Mutating a minibinder against a mosquito ubiquitin-like domain-containing protein

The target, a ubiquitin-like domain-containing protein from Culicidae (possibly just one domain of it): MKLIVKILKGEEYIVETTEDSSIQQIKEEIEKKSSIPVEHQKLLLVGKALADEKIVSSYSNISDGTKLTLVVKKPDPLRDVIYRHFKRYLQEEQSQRLTAKFMDDFEQKLYQLSLDDLEKIATEMLAKKGQNV

The starting binder, 90 residues long: DEEEEEEEEARREMRRYAILAALARLIFHKSLESGDLIDDLEDSDESFSFEEAKEIFFGAFKILPKYFRDQYRLLKRELKEARRRRRRRQ

Predicted structure:
Amino acid sequence: MKLIVKILKGEEYIVETTEDSSIQQIKEEIEKKSSIPVEHQKLLLVGKALADEKIVSSYSNISDGTKLTLVVKKPDPLRDVIYRHFKRYLQEEQSQRLTAKFMDDFEQKLYQLSLDDLEKIATEMLAKKGQNV
Amino acid sequence: DEEEEEEEEARREMRRYAILAALARLIFHKSLESGDLIDDLEDSDESFSFEEAKEIFFGAFKILPKYFRDQYRLLKRELKEARRRRRRRQ
Repeated sequence: MKLIVKILKGEEYIVETTEDSSIQQIKEEIEKKSSIPVEHQKLLLVGKALADEKIVSSYSNISDGTKLTLVVKKPDPLRDVIYRHFKRYLQEEQSQRLTAKFMDDFEQKLYQLSLDDLEKIATEMLAKKGQNV
Repeated sequence: DEEEEEEEEARREMRRYAILAALARLIFHKSLESGDLIDDLEDSDESFSFEEAKEIFFGAFKILPKYFRDQYRLLKRELKEARRRRRRRQ
């Protein structure tokens, strides 16, 4: 089955899929063609968002040649992304506290990085290239 | 002229994201030897084992390089579209 995916204010792609395919799998194919990361894809049919976990056959209005609209979602702030990660495992207060500590730790490590640290990584990457690995 | 400045600003931001992705990978490797954040997680919830706390914490660190790489890819796409629109207007 072929779907036509129109990126809002962008190009179109033809995506081949099956009735057993999940919406998540369709988004993965779109990422391969467009370089738009899956988590930044909002896939619409007649203005209604498709759910990642559902399969194609669960949507009665999807058939061969159906046209979908893709909206590229704006990136969330990094702090919010980290918070949602901790919230999967922790209560609200713990998640907020660990998010703040994690973000502070990351920013401190960025501030403390030296040109020597960056040069070490560049040197190691060049040495690995020279070993043909 | 104003469009050239916008493109140059976008290119600088793309370079910033590429650098941040590389630094996030470096920080992840350095943090494998740091116990401070893992200790805080263990102290805050008595139901987590050390291995569970470690996986939760490393999961957060894995987000960093992916986040910045994705920002780079999205901005690169936006720059390509801006250049295409400019050529059409001539």

The binder meets the target with two helices and the loop between them. Helix 1 lies against the target's L110, L113, D117 and I121, while the loop passes L90, L98 and K101. Helix 2 crosses a hydrophobic stretch of the target that includes L78, F86, F102 and F106, then continues past P37 to the strand residues I7 and E11.

All structures and binding outcomes here are computed, and none is measured. Each mutant is built on and compared with the parent, meaning the best design so far. Mutations are always in the binder.

Mutant 1. S31D/L41R is predicted to bind worse than the starting design. In helix 1, S31 gives up its hydrogen bond to the target's K109, and aspartate forms no salt bridge in its place. In the loop, L41 rests against the target's L90 and L98, whereas arginine finds no lasting partner, perhaps because a charge suits that greasy patch poorly. Either loss could be responsible.

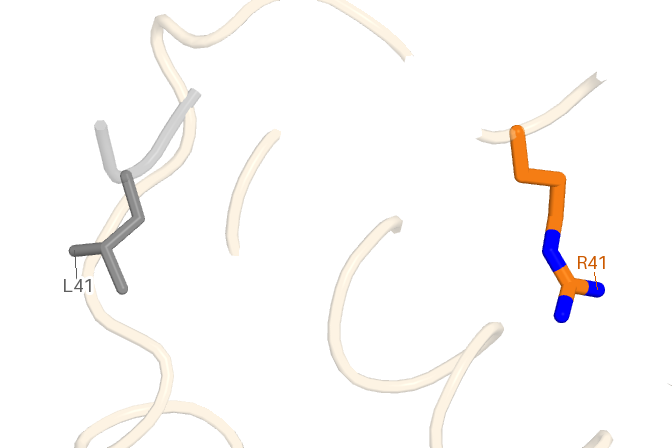
L41R, with the old binder laid onto the new pose and no target residue near enough to draw; close-ups show old side chains in gray, new ones in orange and target residues in blue. The close-ups each come from a single predicted structure, whose polar contacts are dashed; a bond that most other predictions lack is treated as absent in the text.

Mutant 2. Q71I/R77Y outperforms the parent in silico. Both mutations are in helix 2. Isoleucine touches the target's P75 as glutamine did, and tyrosine keeps the arginine's contacts with the target's I7 and I36 while dropping its salt bridge to E11. Less polar side chains plausibly suit these nonpolar partners, though the credit cannot be divided. This mutant becomes the parent.

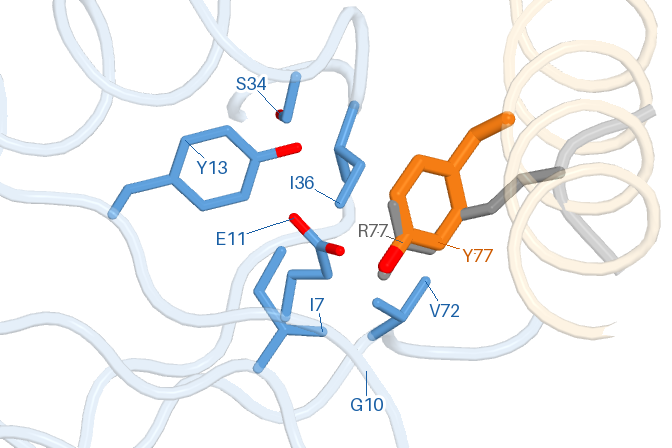
R77Y among target residues including I7, E11 and I36.

Mutant 3. K30Y/F61A is expected to be a weaker binder. Tyrosine cannot reproduce the salt bridge from K30, in helix 1, to the target's D117, and it makes no consistent contact of its own. In helix 2, F61 leans on the target's F102, which alanine only grazes. A charge pair and an aromatic contact go together, so neither can take the blame alone.

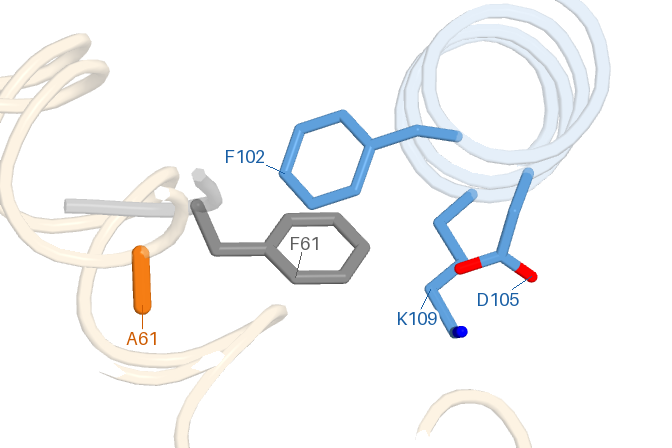
F61A beside the target's F102, D105 and K109.

Mutant 4. L26R/F28M is predicted to bind better. In helix 1, L26 touches the target's D117 and I121. Arginine keeps the I121 contact and forms a salt bridge with D117, although it also nears the target's positive K120. A long chain with a charged tip seems well matched to this mixed surface. Position 28 stays off the target before and after, making R26 the likelier but unproven contributor. Both mutations join Q71I/R77Y in the parent.

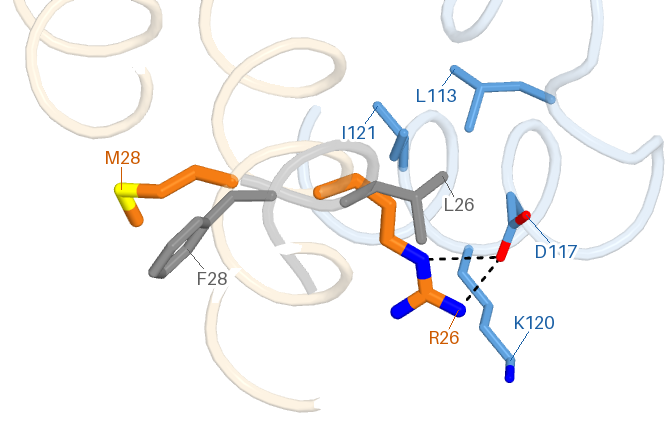
L26R/F28M with the target's L113, D117, K120 and I121.

Mutant 5. L23I/D70E underperforms in silico. Isoleucine in helix 1 reaches the same target residues as leucine: L110, L113 and I121. In helix 2, D70 touches the target's P37 and sits near the negative E39. Glutamate loses P37 and lies directly against E39, which may increase repulsion, though a subtler misfit of the branched isoleucine is also possible.

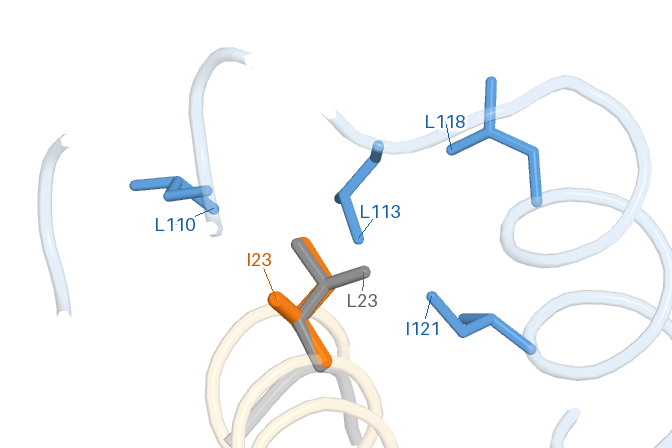
L23I facing the target's L110, L113, L118 and I121.

Mutant 6. With F61A/R73A, predicted binding weakens. Alanine at 61 again keeps only a marginal contact with the target's F102. Further along helix 2, R73 forms a salt bridge with the target's E31 and touches P37, and alanine retains just the proline contact. Losing that charge pair is a plausible cost, but it is not separated from losing the ring.

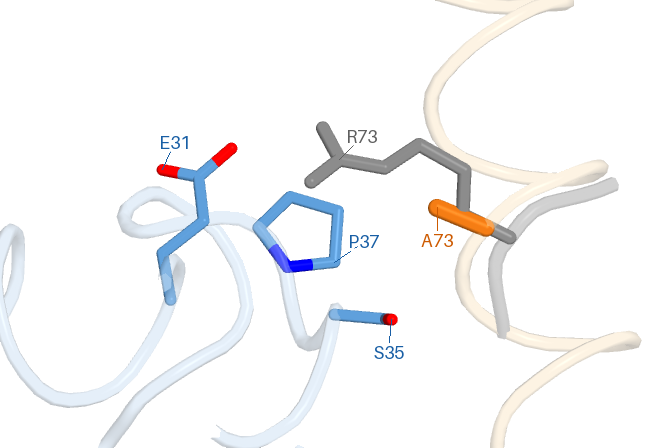
R73A near the target's E31, S35 and P37.

Mutant 7. A22E/Y67M is expected to be a much weaker binder. In helix 1, glutamate keeps alanine's contact with the target's I121 and adds M125, placing a charge beside nonpolar residues. In helix 2, Y67 hydrogen-bonds to the target's backbone at D76 and L78 and nestles against P77, L78 and V81. Methionine holds on to only the L78 and V81 packing. The missing hydroxyl and ring look like the main problem, although E22 may contribute.

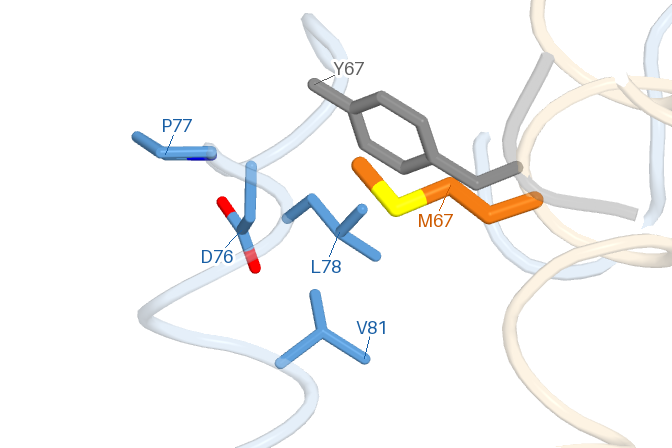
Y67M against the target's D76, P77, L78 and V81.

Mutant 8. F61W/D70W is predicted to bind worse. Both tryptophans in helix 2 reach more of the target. W61 extends beyond F102 to F106 and K109, while W70 leaves P37 and E39, hydrogen-bonds to H40 and touches K73, K74 and P75. These gains do not explain the result. The binder's loop does lose contacts with the target's D105 and K109, so the added bulk may be hard to accommodate.

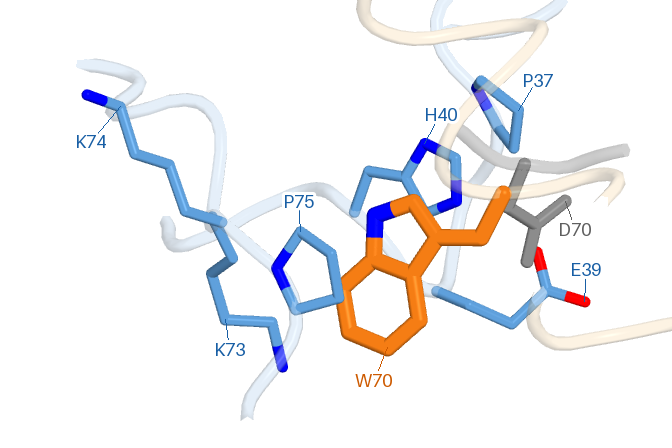
D70W with target residues including H40, K73, K74 and P75.

Mutant 9. F68Y/D70F underperforms by a wide margin in silico. In helix 2, F68 touches the target's L78 and F106, but tyrosine keeps only F106, and its hydroxyl may be unwelcome in so oily a spot. F70 trades the target's P37 for E39, H40 and P75, with a backbone hydrogen bond to H40. As in mutant 8, removing the negative charge at 70 is not enough to carry the pair.

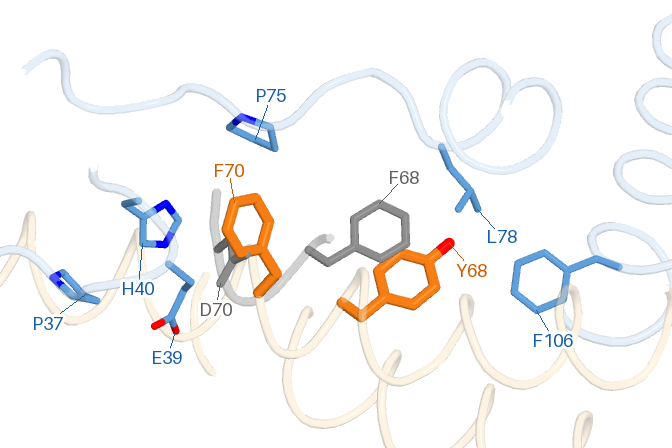
D70F and F68Y with the target's P37, E39, H40, P75, L78 and F106.

Mutant 10. E55D/L74R leaves predicted binding about the same, so the parent stays. Both positions are in helix 2. E55 only brushes the target's Y89, leaving aspartate little to lose. L74 touches the target's P37, H40 and P75. Arginine exchanges P37 for V72 and adds a hydrogen bond to the target's K73 backbone, which may be a roughly even trade.

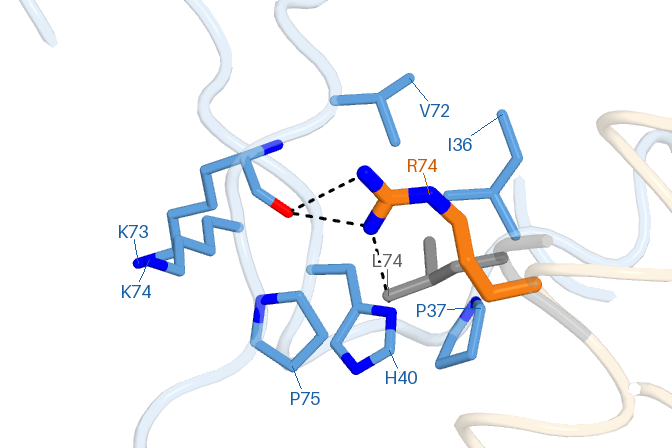
L74R among target residues including P37, H40, V72, K73 and P75.

Mutant 11. A60I/E81A is expected to bind more weakly. In helix 2, A60 touches the target's F102 and makes a backbone hydrogen bond to H85. Isoleucine contacts the target's I82, H85, F86 and F102, but the hydrogen bond disappears and the binder settles in a different position, suggesting crowding. Later in that helix, E81A removes a charge near the target's negative E11, which seems the less likely source of harm.

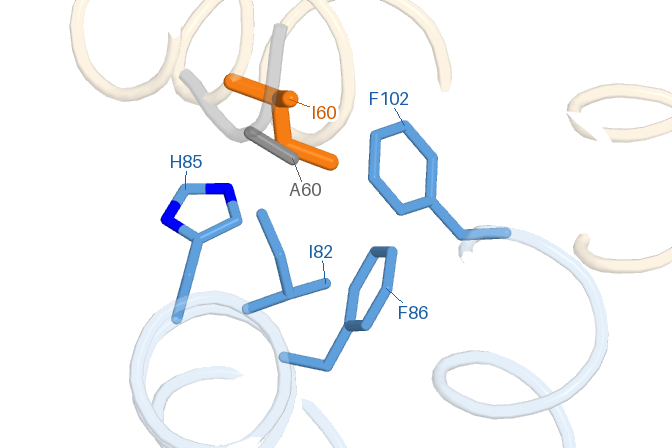
A60I facing the target's I82, H85, F86 and F102.

Mutant 12. F48V/F61Y performs about as well as the parent in silico. In the loop, F48 lies against the target's L90 and L98, while the smaller valine just skims L90. Y61 preserves the contact with the target's F102 and adds a hydrogen bond to D105. The gain may offset the loss, or both may matter little.

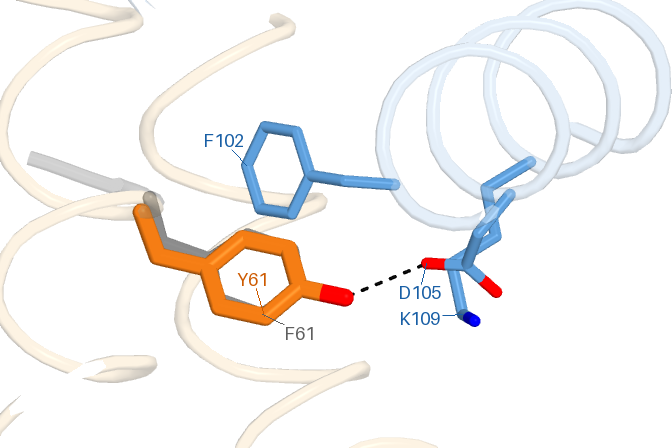
F61Y beside the target's F102, D105 and K109.

Mutant 13. For I19L/F61A, predicted binding is essentially unchanged. In helix 1, I19 touches the target's M125, whereas leucine meets L118 and E119, and the binder's R15 gains a salt bridge to E119. This time A61 stays in contact with the target's F102. A ring at 61 therefore appears dispensable in some settings, a reason not to pin mutants 3 and 6 on F61A alone.

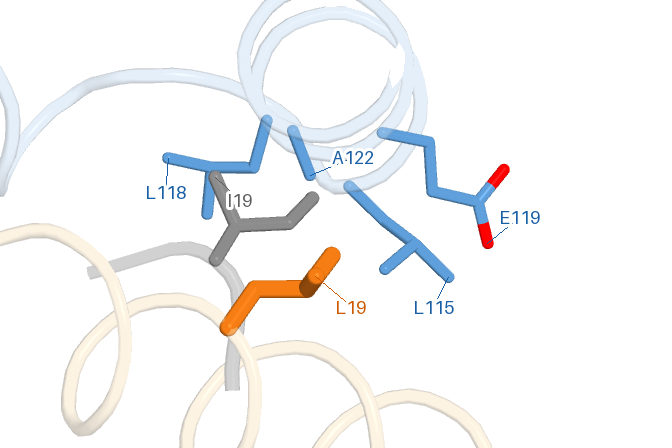
I19L near the target's L115, L118, E119 and A122, with the old binder laid onto the new pose.

Mutant 14. F57L/E81Y is expected to be neither a stronger nor a weaker binder. In helix 2, F57 spans the target's F86, L98 and F102, and leucine reaches only F86. Tyrosine at 81 removes the like-charge pairing with the target's E11 and settles against K9 and G10. Better contact at the edge may be compensating for thinner packing in the center.

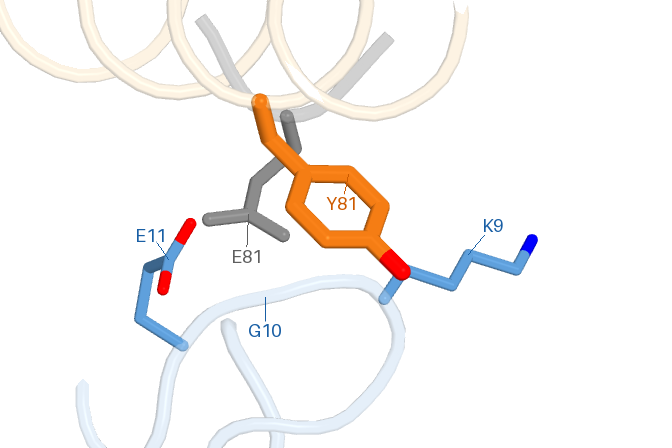
E81Y next to the target's K9, G10 and E11.

Mutant 15. A18L/D40Y comes out level with the parent in silico. A18, in helix 1, hardly reaches the target's M125, and leucine makes no lasting contact. In the loop, D40 is only loosely in touch with the target's K101, while tyrosine lies against both L98 and K101. Nearby contacts rearrange too, and the extra packing brings no net predicted benefit.

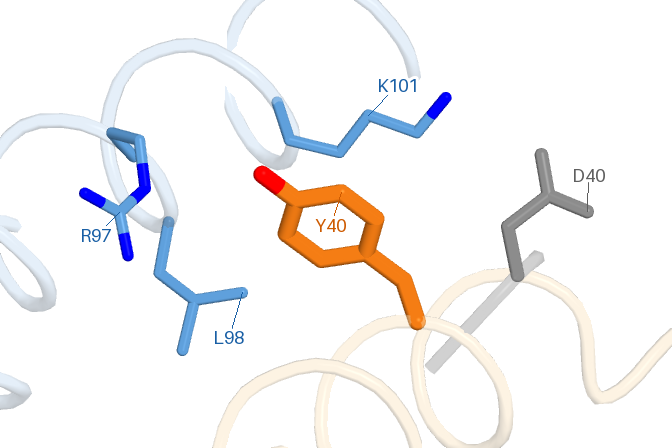
D40Y by the target's R97, L98 and K101, with the old binder laid onto the new pose.

Mutant 16. S31P/K66E is predicted to bind far worse. Proline removes the hydrogen bond from S31 to the target's K109 and, lacking a backbone NH, may distort helix 1. In helix 2, K66E breaks a salt bridge by giving the binder the same charge as the target's E39. Either could be costly, and S31 is also replaced in the weaker mutant 1.

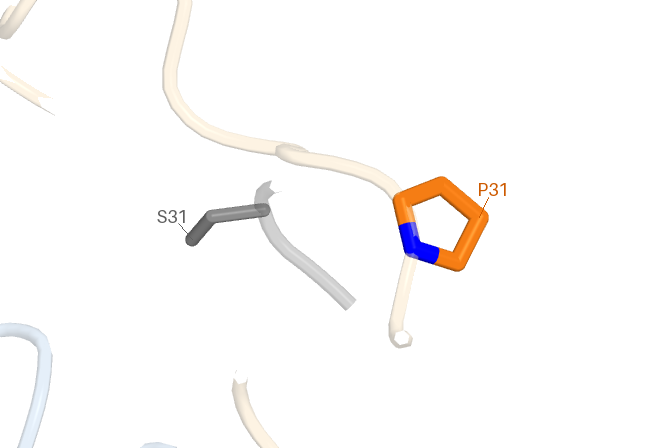
S31P, with the old binder laid onto the new pose and no target residue close enough to show.

Mutant 17. E46D/R84M makes little difference to predicted binding. In the loop, E46 hydrogen-bonds to the target's Q94, forms a salt bridge with R97 and touches L98. The shorter aspartate scarcely reaches Q94. In helix 2, methionine keeps R84's contact with the target's E11 but not its salt bridge. These polar links may be worth little, as is common where water competes for them.

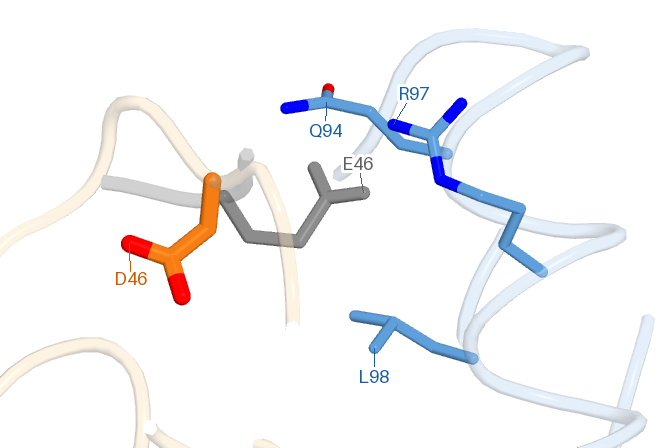
E46D with the target's Q94, R97 and L98.

Mutant 18. F48V/Y77K is expected to be a far weaker binder. V48 again loses most of the loop's phenylalanine packing against the target's L90 and L98. In helix 2, lysine keeps the contact with the target's I36 and hydrogen-bonds to Y13, but lets go of I7. Since F48V is tolerated in mutant 12, suspicion falls on Y77K, which agrees with tyrosine replacing arginine in mutant 2. Still, F61Y may have masked a cost of F48V.

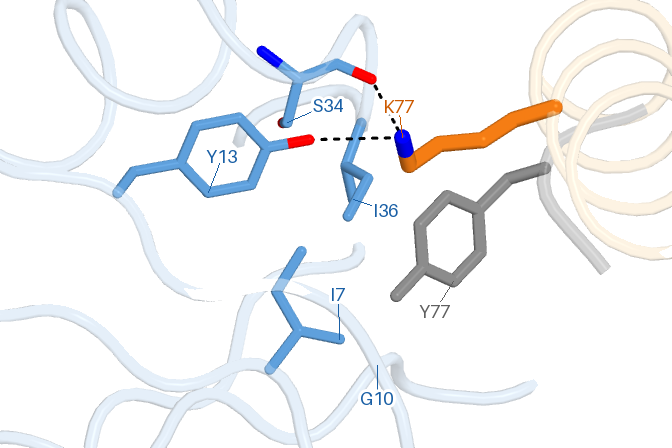
Y77K among the target's I7, G10, Y13, S34 and I36.

The best design overall is mutant 4, which carries L26R/F28M/Q71I/R77Y. It has a confidently modelled interface and is predicted to bind far better than the starting design.

Its sequence: DEEEEEEEEARREMRRYAILAALARRIMHKSLESGDLIDDLEDSDESFSFEEAKEIFFGAFKILPKYFRDIYRLLKYELKEARRRRRRRQ

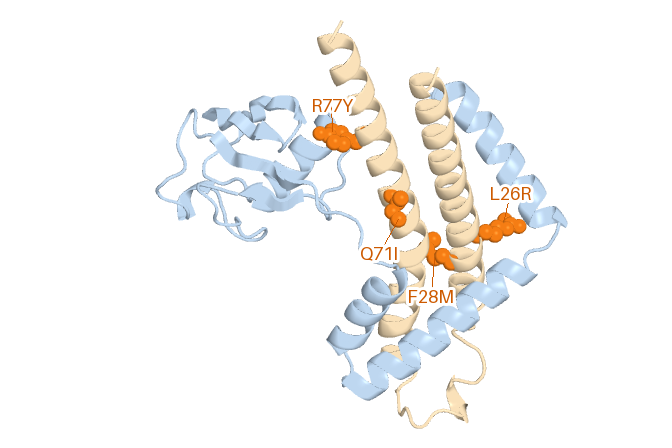
The final complex, with the target in pale blue, the binder in pale orange and the side chains that differ from the start as orange spheres.

So what does this target want? Because the mutations come in pairs, preferences at single positions are inferences. The predictions favor a hydrophobic center, with the binder's L23 and I27 against the target's L110, and its F57, L64 and F68 against the surface formed by L78, F102 and F106. They favor a small residue at binder position 60, and a tyrosine at 67 that can both pack and hydrogen-bond to the target's backbone. Toward the end of helix 2, they favor isoleucine at 71 against the target's P75 and tyrosine at 77 over I7 and I36.

Around that center, the favored binder offers positive side chains to the target's acids: R26 and K30 to D117, K66 to E39, and R73 to E31. It also keeps S31 for the target's K109. Binder positions 18, 40, 46, 55, 74 and 84 look more forgiving, and 61 can be phenylalanine, tyrosine or even alanine, depending on the accompanying mutation.

The predictions argue against bulk at binder position 60, an added hydroxyl at 68, methionine at 67, lysine at 77, a charge reversal at 66 and proline at 31. Glutamate, tryptophan and phenylalanine at 70 each appear only in mutants predicted to bind worse, even when they touch more of the target.